The target is a molybdopterin-binding protein from Bacteroidota, and the sequence used here may be a single domain of it.

Target sequence: MNILKGNIEKLTISGSLTLIGINVNNIGMSAIVIDTPKTAPYLKTGNTITVVFKETEVIICKGNTDKISLRNKFEGVIETLESNELLSKLKIKTTVGNISSIITTNAVKQLNLEVGTEVTAMIKTNEIMISE

Starting binder, a nanobody (VHH) of 121 residues: QVQLQESGGGLVQAGGSLRLSCAASGRGFSLMDMGWYRQAPGKERELVATIDAYGFTDYADSVRGRFTIARDNAKNTVYLQMNSLNPEDTAVYYCNANTLNSTERIMLSYWGQGTQVTVSS

The predicted pose of the binder on its target:
């Protein structure tokens, strides 16, 4: 699991949904939860929260990301790469910290990924979990 | 519920080796991310090593090359082989398990009670 610590900067509420703007190391992240400040009191500007997401939900892109709909995009450099026959785990040094991604080893080969490759790590707002 | 029980701690001389074990009870061990943390007196608990459900490992810089984490899913057990121990490795070592409940979209975290490792000079 990826585990980052941040602070709630902004809340946008619509019905039973809240879009959370989060500050992680002075960088913005966004998450959507099916909760509101009334049903989940931790949803308060300034609160410290834990941001959690699966390595398997982190998408790796090499090159331009301007036409992809994912909102959380973090440029970085592959620091480590460990592979078995089917899966590869990448640790990416980014401005929000180290982000790990698990992709197929075939994808690593097709994208010519190696330690030192510049990539963008991406995660959908709805794949982010919040822990108080 | 998952319960974690550490064993294998003790007193060892500098340069020695020790193997810690963490036995998990309950269901879903093969789906959990496992780790070892340590806490020396007066210090915050720090990460030592992790092994994810896919078998990928990571280590704190202070232990890289000296410690090896491994898991045996058939025995519901995670191990920490500690080699080339020095007095700075003296701490209480805690087993940790993390899993996600995808339906409720929450992280569940479980901790053992800890095992003491003391490295004498």

The site spans strands, loops and short helical segments. One part of it includes target Met1, Ile3, Val52, Lys54 and Met129 and faces mainly the binder's CDR3. Another includes target Glu82, Leu87, Lys89, Lys91 and Ile102 and faces CDR2. Residues are numbered sequentially along each chain, not by an antibody scheme.

All structures and binding changes described here come from computation, not from experiment. Each mutant of the binder is compared with the parent, the best design up to that point.

The mutant p.Asp58Thr alters a CDR2 aspartate that forms a salt bridge with target Lys91. The predicted effect on binding, judged against the parent, is a reduction, so the starting design stays. The mutant cannot be placed reliably on the target, leaving its contacts unknown. Threonine has no charge to offer the lysine, and loss of the ion pair is the likely cause.

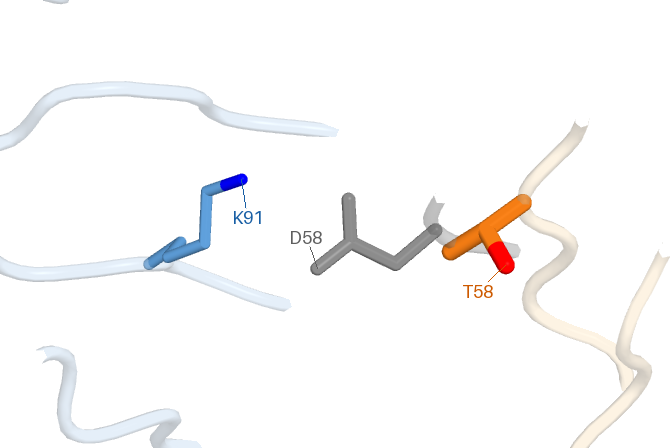
The p.Asp58Thr substitution beside target Lys91, with the old side chain in gray, the new one in orange and target residues in blue. Each close-up shows one of several predicted models, with close polar atoms joined by dashes; only those that persist from model to model count as bonds in the text.

In CDR3, p.Ile106Arg replaces an isoleucine that only grazes target Met129. This variant is predicted to gain a great deal of affinity, and it becomes the parent. The arginine touches Met129 just as lightly, so the contacts do not explain the gain. An effect on the loop's conformation or its exposure to solvent is possible.

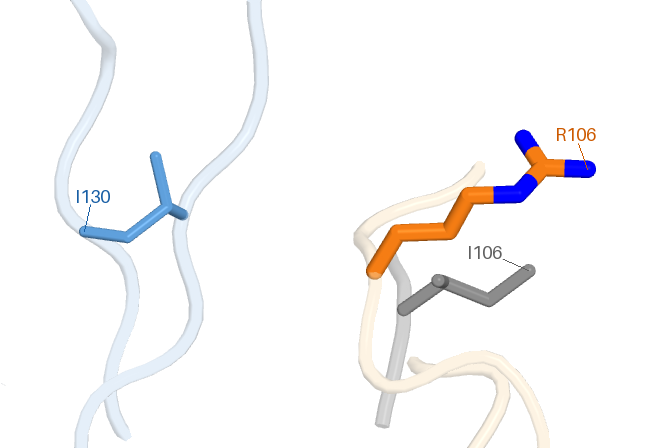
The p.Ile106Arg substitution, with target Ile130.

The mutant p.Asn98Lys/p.Leu100Ile also changes CDR3, where Asn98 rests against target Met1 and Leu100 against target Met1, Lys54 and Met129. On the prediction, the pair leaves the binder holding the target more tightly, and both are carried forward. Ile100 keeps the leucine's partners, while Lys98 extends from Met1 to target Ile3. Lysine's long hydrocarbon stem may suit this nonpolar patch, although neither substitution can be credited alone.

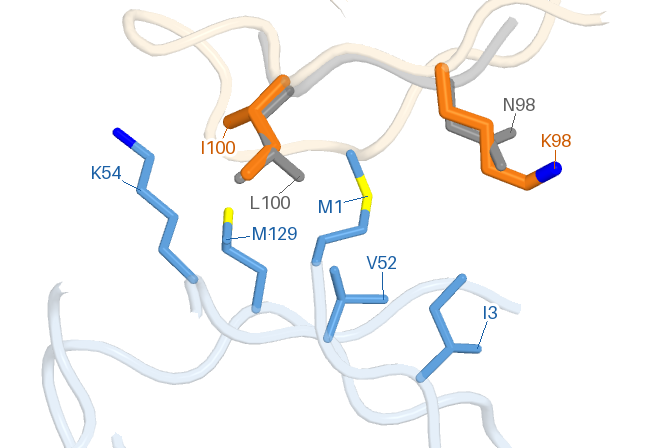
The p.Asn98Lys/p.Leu100Ile substitutions among target Met1, Ile3, Val52, Lys54 and Met129.

The mutant p.Ala53Gln/p.Asn101Asp/p.Ser102Glu alters one CDR2 and two CDR3 residues, none in steady contact with the target. It is predicted to bind better, and all three substitutions join the parent. Gln53 and Asp101 still find no lasting partner, but Glu102 forms a salt bridge with target Lys54. That ion pair is a plausible, though not isolated, source of the gain. It comes as binder Phe56 loses contact with target Ile102 and binder Arg105 loses a hydrogen bond to the backbone of target Ile128.

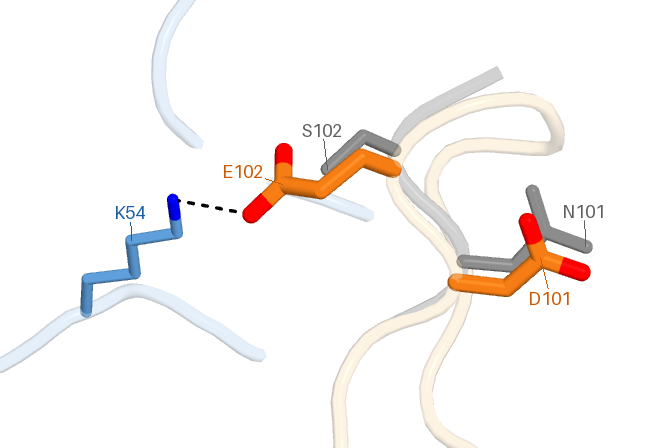
The p.Asn101Asp/p.Ser102Glu substitutions near target Lys54.

The mutant p.Ile100Val/p.Met107Val shortens two CDR3 side chains. Ile100 lies against target Met1, Lys54 and Met129, and Met107 against target Met1, Ile3 and Val52. With these substitutions, predicted binding goes down, and the parent stands. Val100 no longer reaches Lys54, nor Val107 Ile3, although binder Phe56 regains target Ile102. The valines seem too short to cover this surface, but their shares of the loss cannot be separated.

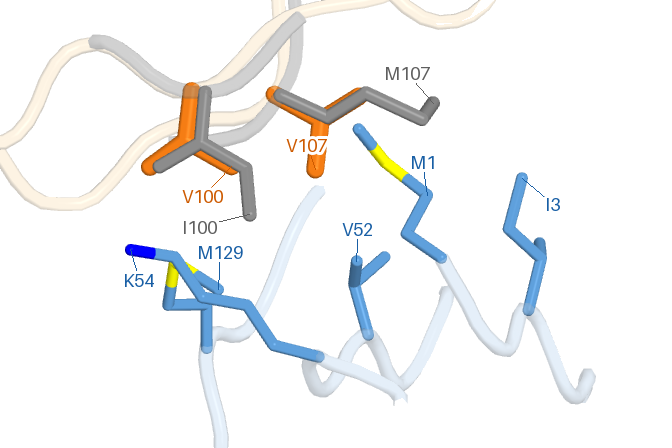
The p.Ile100Val/p.Met107Val substitutions, with target Met1, Ile3, Val52, Lys54 and Met129.

In p.Asp52Leu/p.Thr99Ile/p.Ser109Glu, the CDR2 residue Asp52 is the one most engaged, pairing with target Lys89 while lying near the like charge of target Glu55. In CDR3, Thr99 brushes target Met1 and Ser109 has no steady partner. The computed effect on binding is neutral, and the parent is kept. Leu52 leans on Lys89, the other two positions remain peripheral, and binder Phe56 trades target Ser83 for target Ile102. Relief of the repulsion from Glu55 may offset the lost salt bridge.

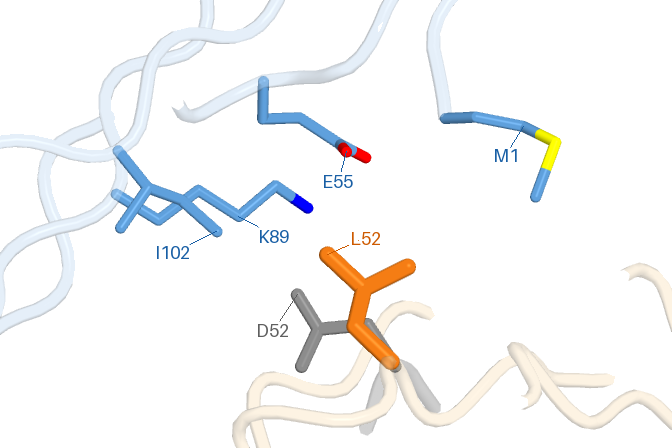
The p.Asp52Leu substitution, with target Met1, Glu55, Lys89 and Ile102.

The mutant p.Tyr54Val/p.Phe56Asp/p.Arg105Asn involves both loops. In CDR2, Tyr54 covers target Thr56, Leu87 and Ile102, and Phe56 lies across target Glu82, Ser83, Leu87, Ser88 and Lys89. In CDR3, Arg105 rests on target Met129 and donates a hydrogen bond to the backbone of target Asn126. The variant is predicted to lose much of its affinity and is set aside. No dependable model of its complex emerges. Removing both rings presumably strips away much buried surface, and Asp56 could be repelled by Glu82, but any of the substitutions may contribute.

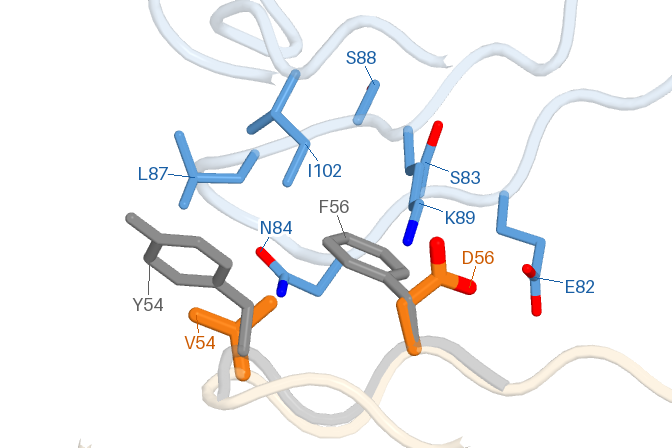
The p.Tyr54Val/p.Phe56Asp substitutions laid onto the parent's pose, with target Glu82, Leu87, Lys89 and Ile102 among the residues drawn.

The mutant p.Phe56Val changes only the ring that spans the target from Glu82 to Lys89. It is expected to leave the binder holding the target far less tightly, so Phe56 stays. Valine retains Glu82 and Lys89 but loses Ser83, Leu87 and Ser88, and neighbouring binder Tyr54 comes away from target Thr56 and Leu87. Position 56 apparently needs enough reach both to fill its own site and to keep Tyr54 seated.

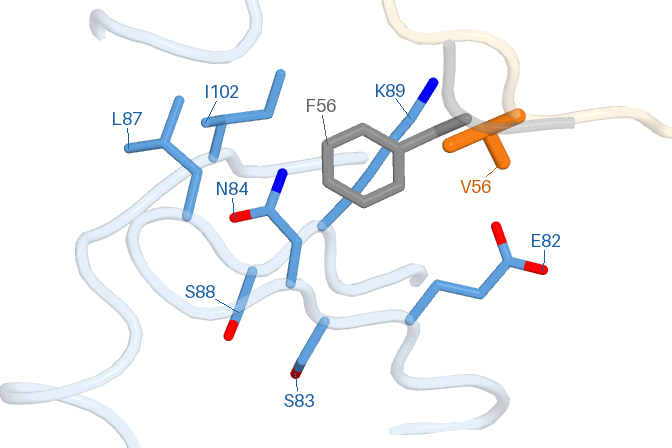
The p.Phe56Val substitution, with target Glu82, Ser83, Asn84, Leu87, Ser88, Lys89 and Ile102.

With p.Asp52Asn, an amide replaces the carboxylate that sits between target Lys89 and Glu55. The variant is predicted to bind about as well as the parent, which is retained. Asn52 only skims target Glu55, Lys89 and Ile102, while binder Phe56 recovers target Ile102 and binder Arg105 its hydrogen bond to the backbone of target Ile128. As with leucine, the result suggests that a charge caught between attraction and repulsion is worth little overall.

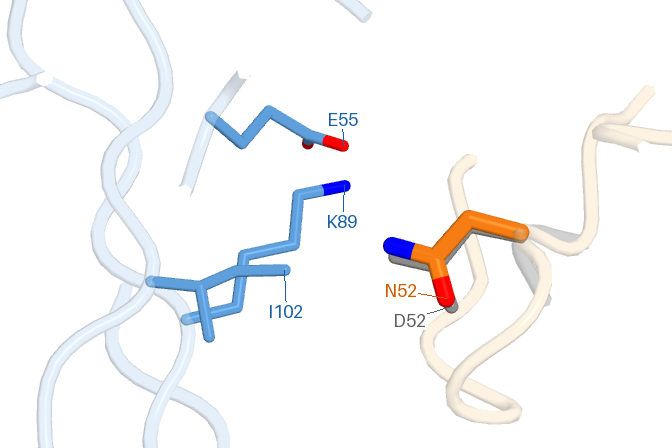
The p.Asp52Asn substitution, with target Glu55, Lys89 and Ile102.

The mutant p.Phe56Leu/p.Thr57Arg replaces the ring on the target's Glu82 to Lys89 stretch, together with an adjacent threonine that lightly touches Glu82. When both are made, modelled binding stays put, and the parent is unchanged. Leu56 keeps all the ring's partners and adds target Ile102, while Arg57 lies against Glu82 and forms a salt bridge with it. Binder Tyr54 gains a backbone hydrogen bond to target Asn84 and binder Asp58 settles against target Lys91, but binder Asp61 nears the like charge of target Glu79. Leucine seems to have the reach that valine lacks, though Arg57 may be masking a cost.

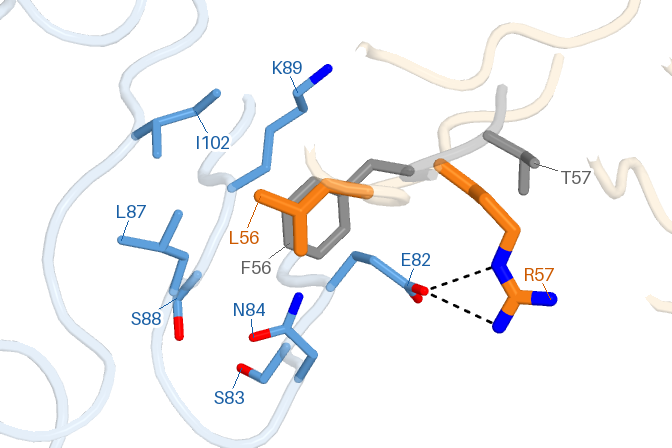
The p.Phe56Leu/p.Thr57Arg substitutions, with target Glu82, Ser83, Asn84, Leu87, Ser88, Lys89 and Ile102.

The mutant p.Asp52Glu/p.Glu102Tyr/p.Arg105Tyr alters the binder's salt bridges to target Lys89 and Lys54, and the arginine that meets target Asn126 and Met129. Its predicted effect on binding is a large reduction, and it is dropped. Glu52 still pairs with Lys89 near target Glu55. Tyr102 offers Lys54 only a hydrogen bond, and Tyr105 stays on Met129 without bonding to the Asn126 backbone. The CDR2 rings also shift, with Tyr54 leaving target Ile102 and Phe56 exchanging target Ser83 for it. The weakened polar contacts of CDR3 are plausible causes, but Glu52 cannot be excluded.

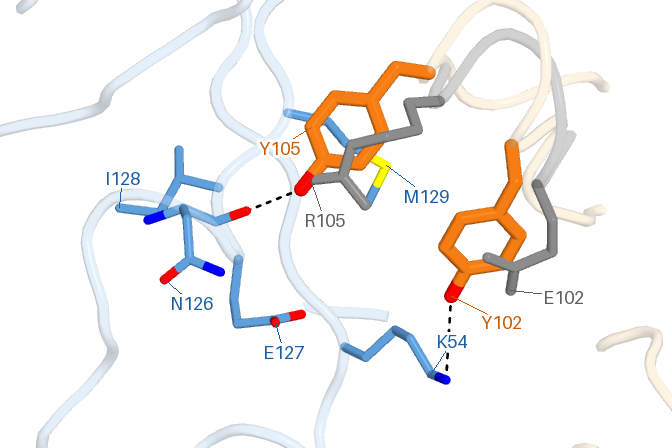
The p.Glu102Tyr/p.Arg105Tyr substitutions, with target Lys54, Asn126, Glu127, Ile128 and Met129.

In CDR1, p.Met34Leu changes a residue with no steady target contact. The variant keeps its predicted affinity and is not adopted. Leu34 likewise stays clear of the target, as might be expected of a conservative exchange away from the interface. Binder Phe56 touches target Ile102 again, evidently to little effect.

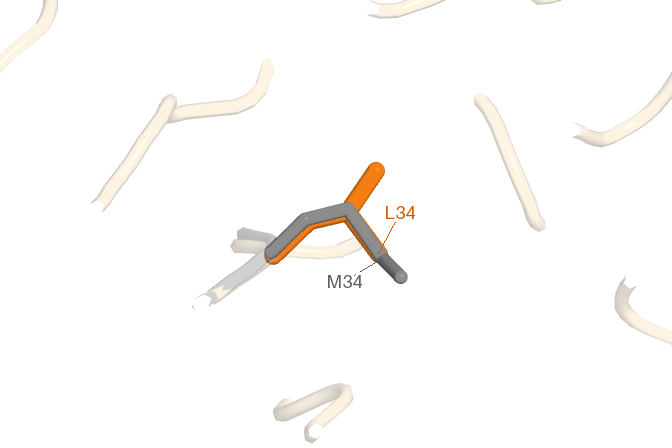
The p.Met34Leu substitution, with no target residue close enough to be drawn.

The mutant p.Phe56Gly/p.Ile100Leu/p.Arg106Phe removes the ring beside target Leu87, restores the original leucine next to target Met1, Lys54 and Met129, and replaces the arginine that grazes Met129. In the prediction, this leaves the binder attached far less tightly, and the parent holds. The complex is too uncertain for contacts to be read. Glycine would leave the Phe56 site empty, which fits the valine result, but losing the earlier gain from Arg106 may matter as well.

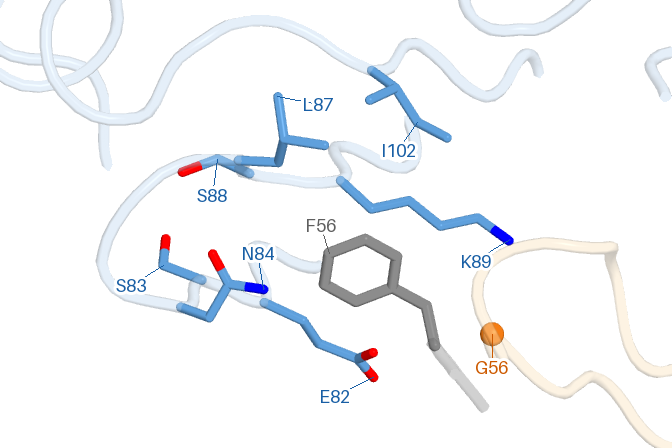
The p.Phe56Gly substitution, with target Glu82, Ser83, Asn84, Leu87, Ser88, Lys89 and Ile102.

The mutant p.Asp58Glu/p.Thr99Arg lengthens both the acid paired with target Lys91 and the residue that brushes target Met1. It is computed to bind about as well as the parent, which remains in place. Glu58 preserves the salt bridge, and Arg99 stays at the fringe of Met1. Taken with the threonine mutant, this suggests that charge matters more than length at position 58.

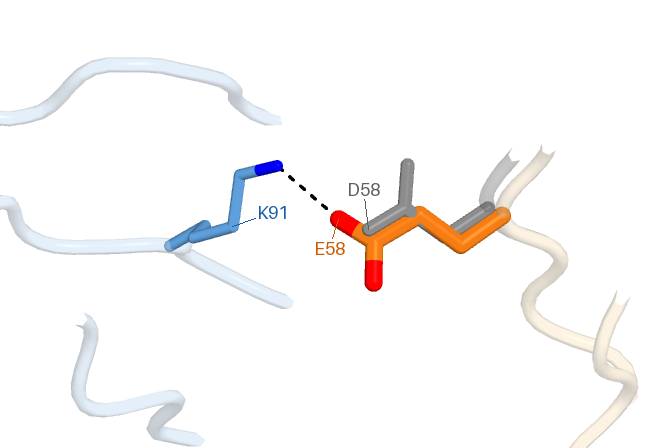
The p.Asp58Glu substitution beside target Lys91.

The mutant p.Lys98Arg/p.Ile100Leu/p.Arg105Lys makes conservative exchanges in CDR3. Lys98 contacts target Met1 and Ile3, Ile100 target Met1, Lys54 and Met129, and Arg105 target Met129 and the Asn126 backbone. With these exchanges, predicted binding goes down, and none is kept. Leu100 has the same partners, but Arg98 loses Ile3 and Lys105 loses the backbone hydrogen bond. Since the charges are preserved, side-chain shape and hydrogen-bond geometry are the likely issue, though no single exchange can be blamed.

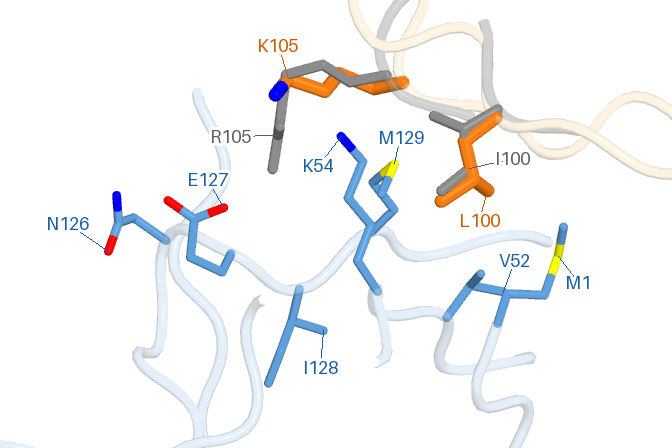
The p.Ile100Leu/p.Arg105Lys substitutions, with target Met1, Val52, Lys54, Asn126, Glu127, Ile128 and Met129.

The mutant p.Glu102Asp shortens the CDR3 acid that pairs with target Lys54. The modelled effect on binding is neutral, so glutamate stays. Aspartate forms the same salt bridge, perhaps because the flexible lysine can meet a carboxylate at either distance.

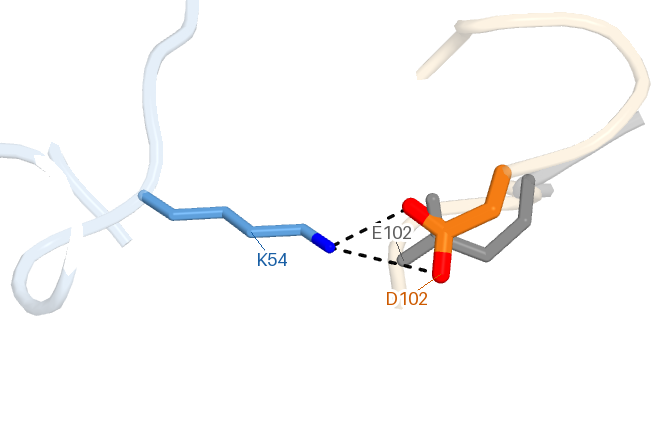
The p.Glu102Asp substitution beside target Lys54.

In p.Phe56Tyr/p.Arg105Ile, a hydroxyl is added to the ring lying between target Glu82 and Lys89, and isoleucine replaces the arginine at target Asn126 and Met129. The variant is predicted to lose affinity heavily and is not carried forward. Its position on the target is unresolved. An isoleucine side chain cannot donate a hydrogen bond, and the tyrosine hydroxyl might be hard to accommodate, so either or both could be responsible.

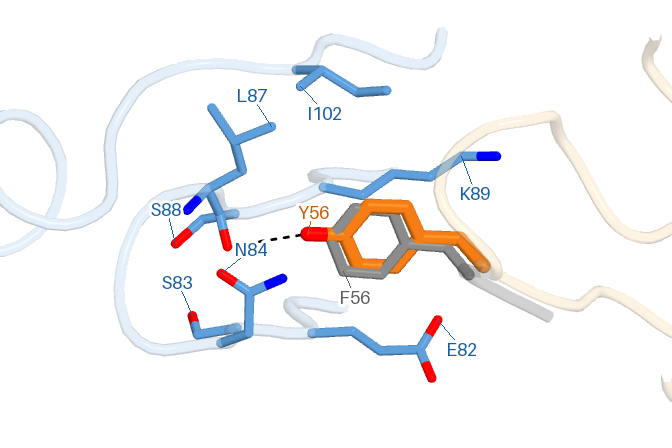
The p.Phe56Tyr substitution, with target Glu82, Ser83, Asn84, Leu87, Ser88, Lys89 and Ile102.

The mutant p.Ser30Ile/p.Thr99Ile/p.Thr103Pro changes Ser30 in CDR1 and Thr103 in CDR3, neither in steady contact with the target, and Thr99 at the edge of target Met1. These substitutions are expected to leave binding about as tight, and the parent is retained. Ile30 and Pro103 find no partners, Ile99 only brushes Met1, and binder Phe56 regains target Ile102. Added hydrophobic bulk seems to achieve little where it is not buried against the target.

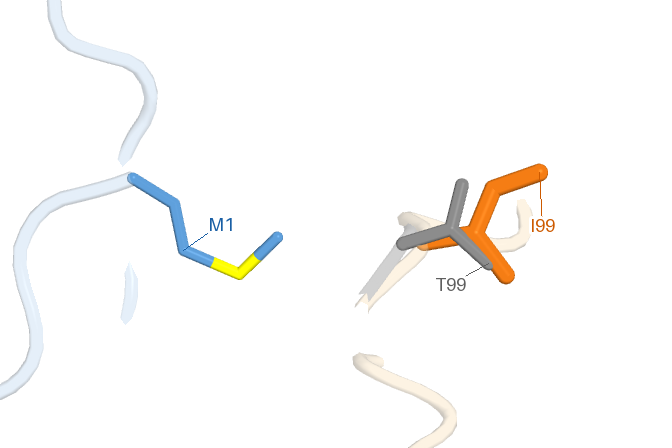
The p.Thr99Ile substitution near target Met1.

The best design overall is therefore p.Ala53Gln/p.Asn98Lys/p.Leu100Ile/p.Asn101Asp/p.Ser102Glu/p.Ile106Arg. It is predicted to bind far better than the starting nanobody, and its interface is modelled with confidence.

Final sequence: QVQLQESGGGLVQAGGSLRLSCAASGRGFSLMDMGWYRQAPGKERELVATIDQYGFTDYADSVRGRFTIARDNAKNTVYLQMNSLNPEDTAVYYCNAKTIDETERRMLSYWGQGTQVTVSS

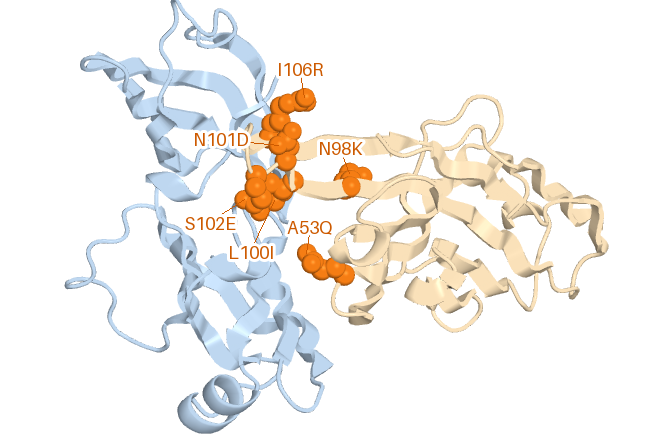
The whole final complex, with the target in pale blue, the binder in pale orange and side chains that differ from the start as orange spheres.

For this target, the predictions favor two well-filled, largely nonpolar contact areas flanked by ion pairs. In CDR2, binder position 56 needs a large hydrophobic side chain beside target Leu87, either phenylalanine or, at least alongside Arg57, leucine, with Tyr54 seated next to it. In CDR3, the favored set is Lys98, Ile100 and Met107 over the surface around target Met1, Ile3, Val52 and Met129, while binder Asp33 in CDR1 hydrogen-bonds to the Met1 backbone.

An acid of either length suits binder position 58, facing target Lys91, and position 102, facing target Lys54. Arg106 brings a large predicted gain for reasons the contacts do not reveal. Arg105 is worth keeping for its hydrogen bond to the target backbone, since every mutant lacking it fares worse, although it is never changed alone. Binder position 52 tolerates neutral residues, and positions 30, 34, 99, 103 and 109 appear indifferent to the substitutions tried. The predictions argue against small side chains at position 56, shortening positions 100 and 107 together, and removing the charge at position 58.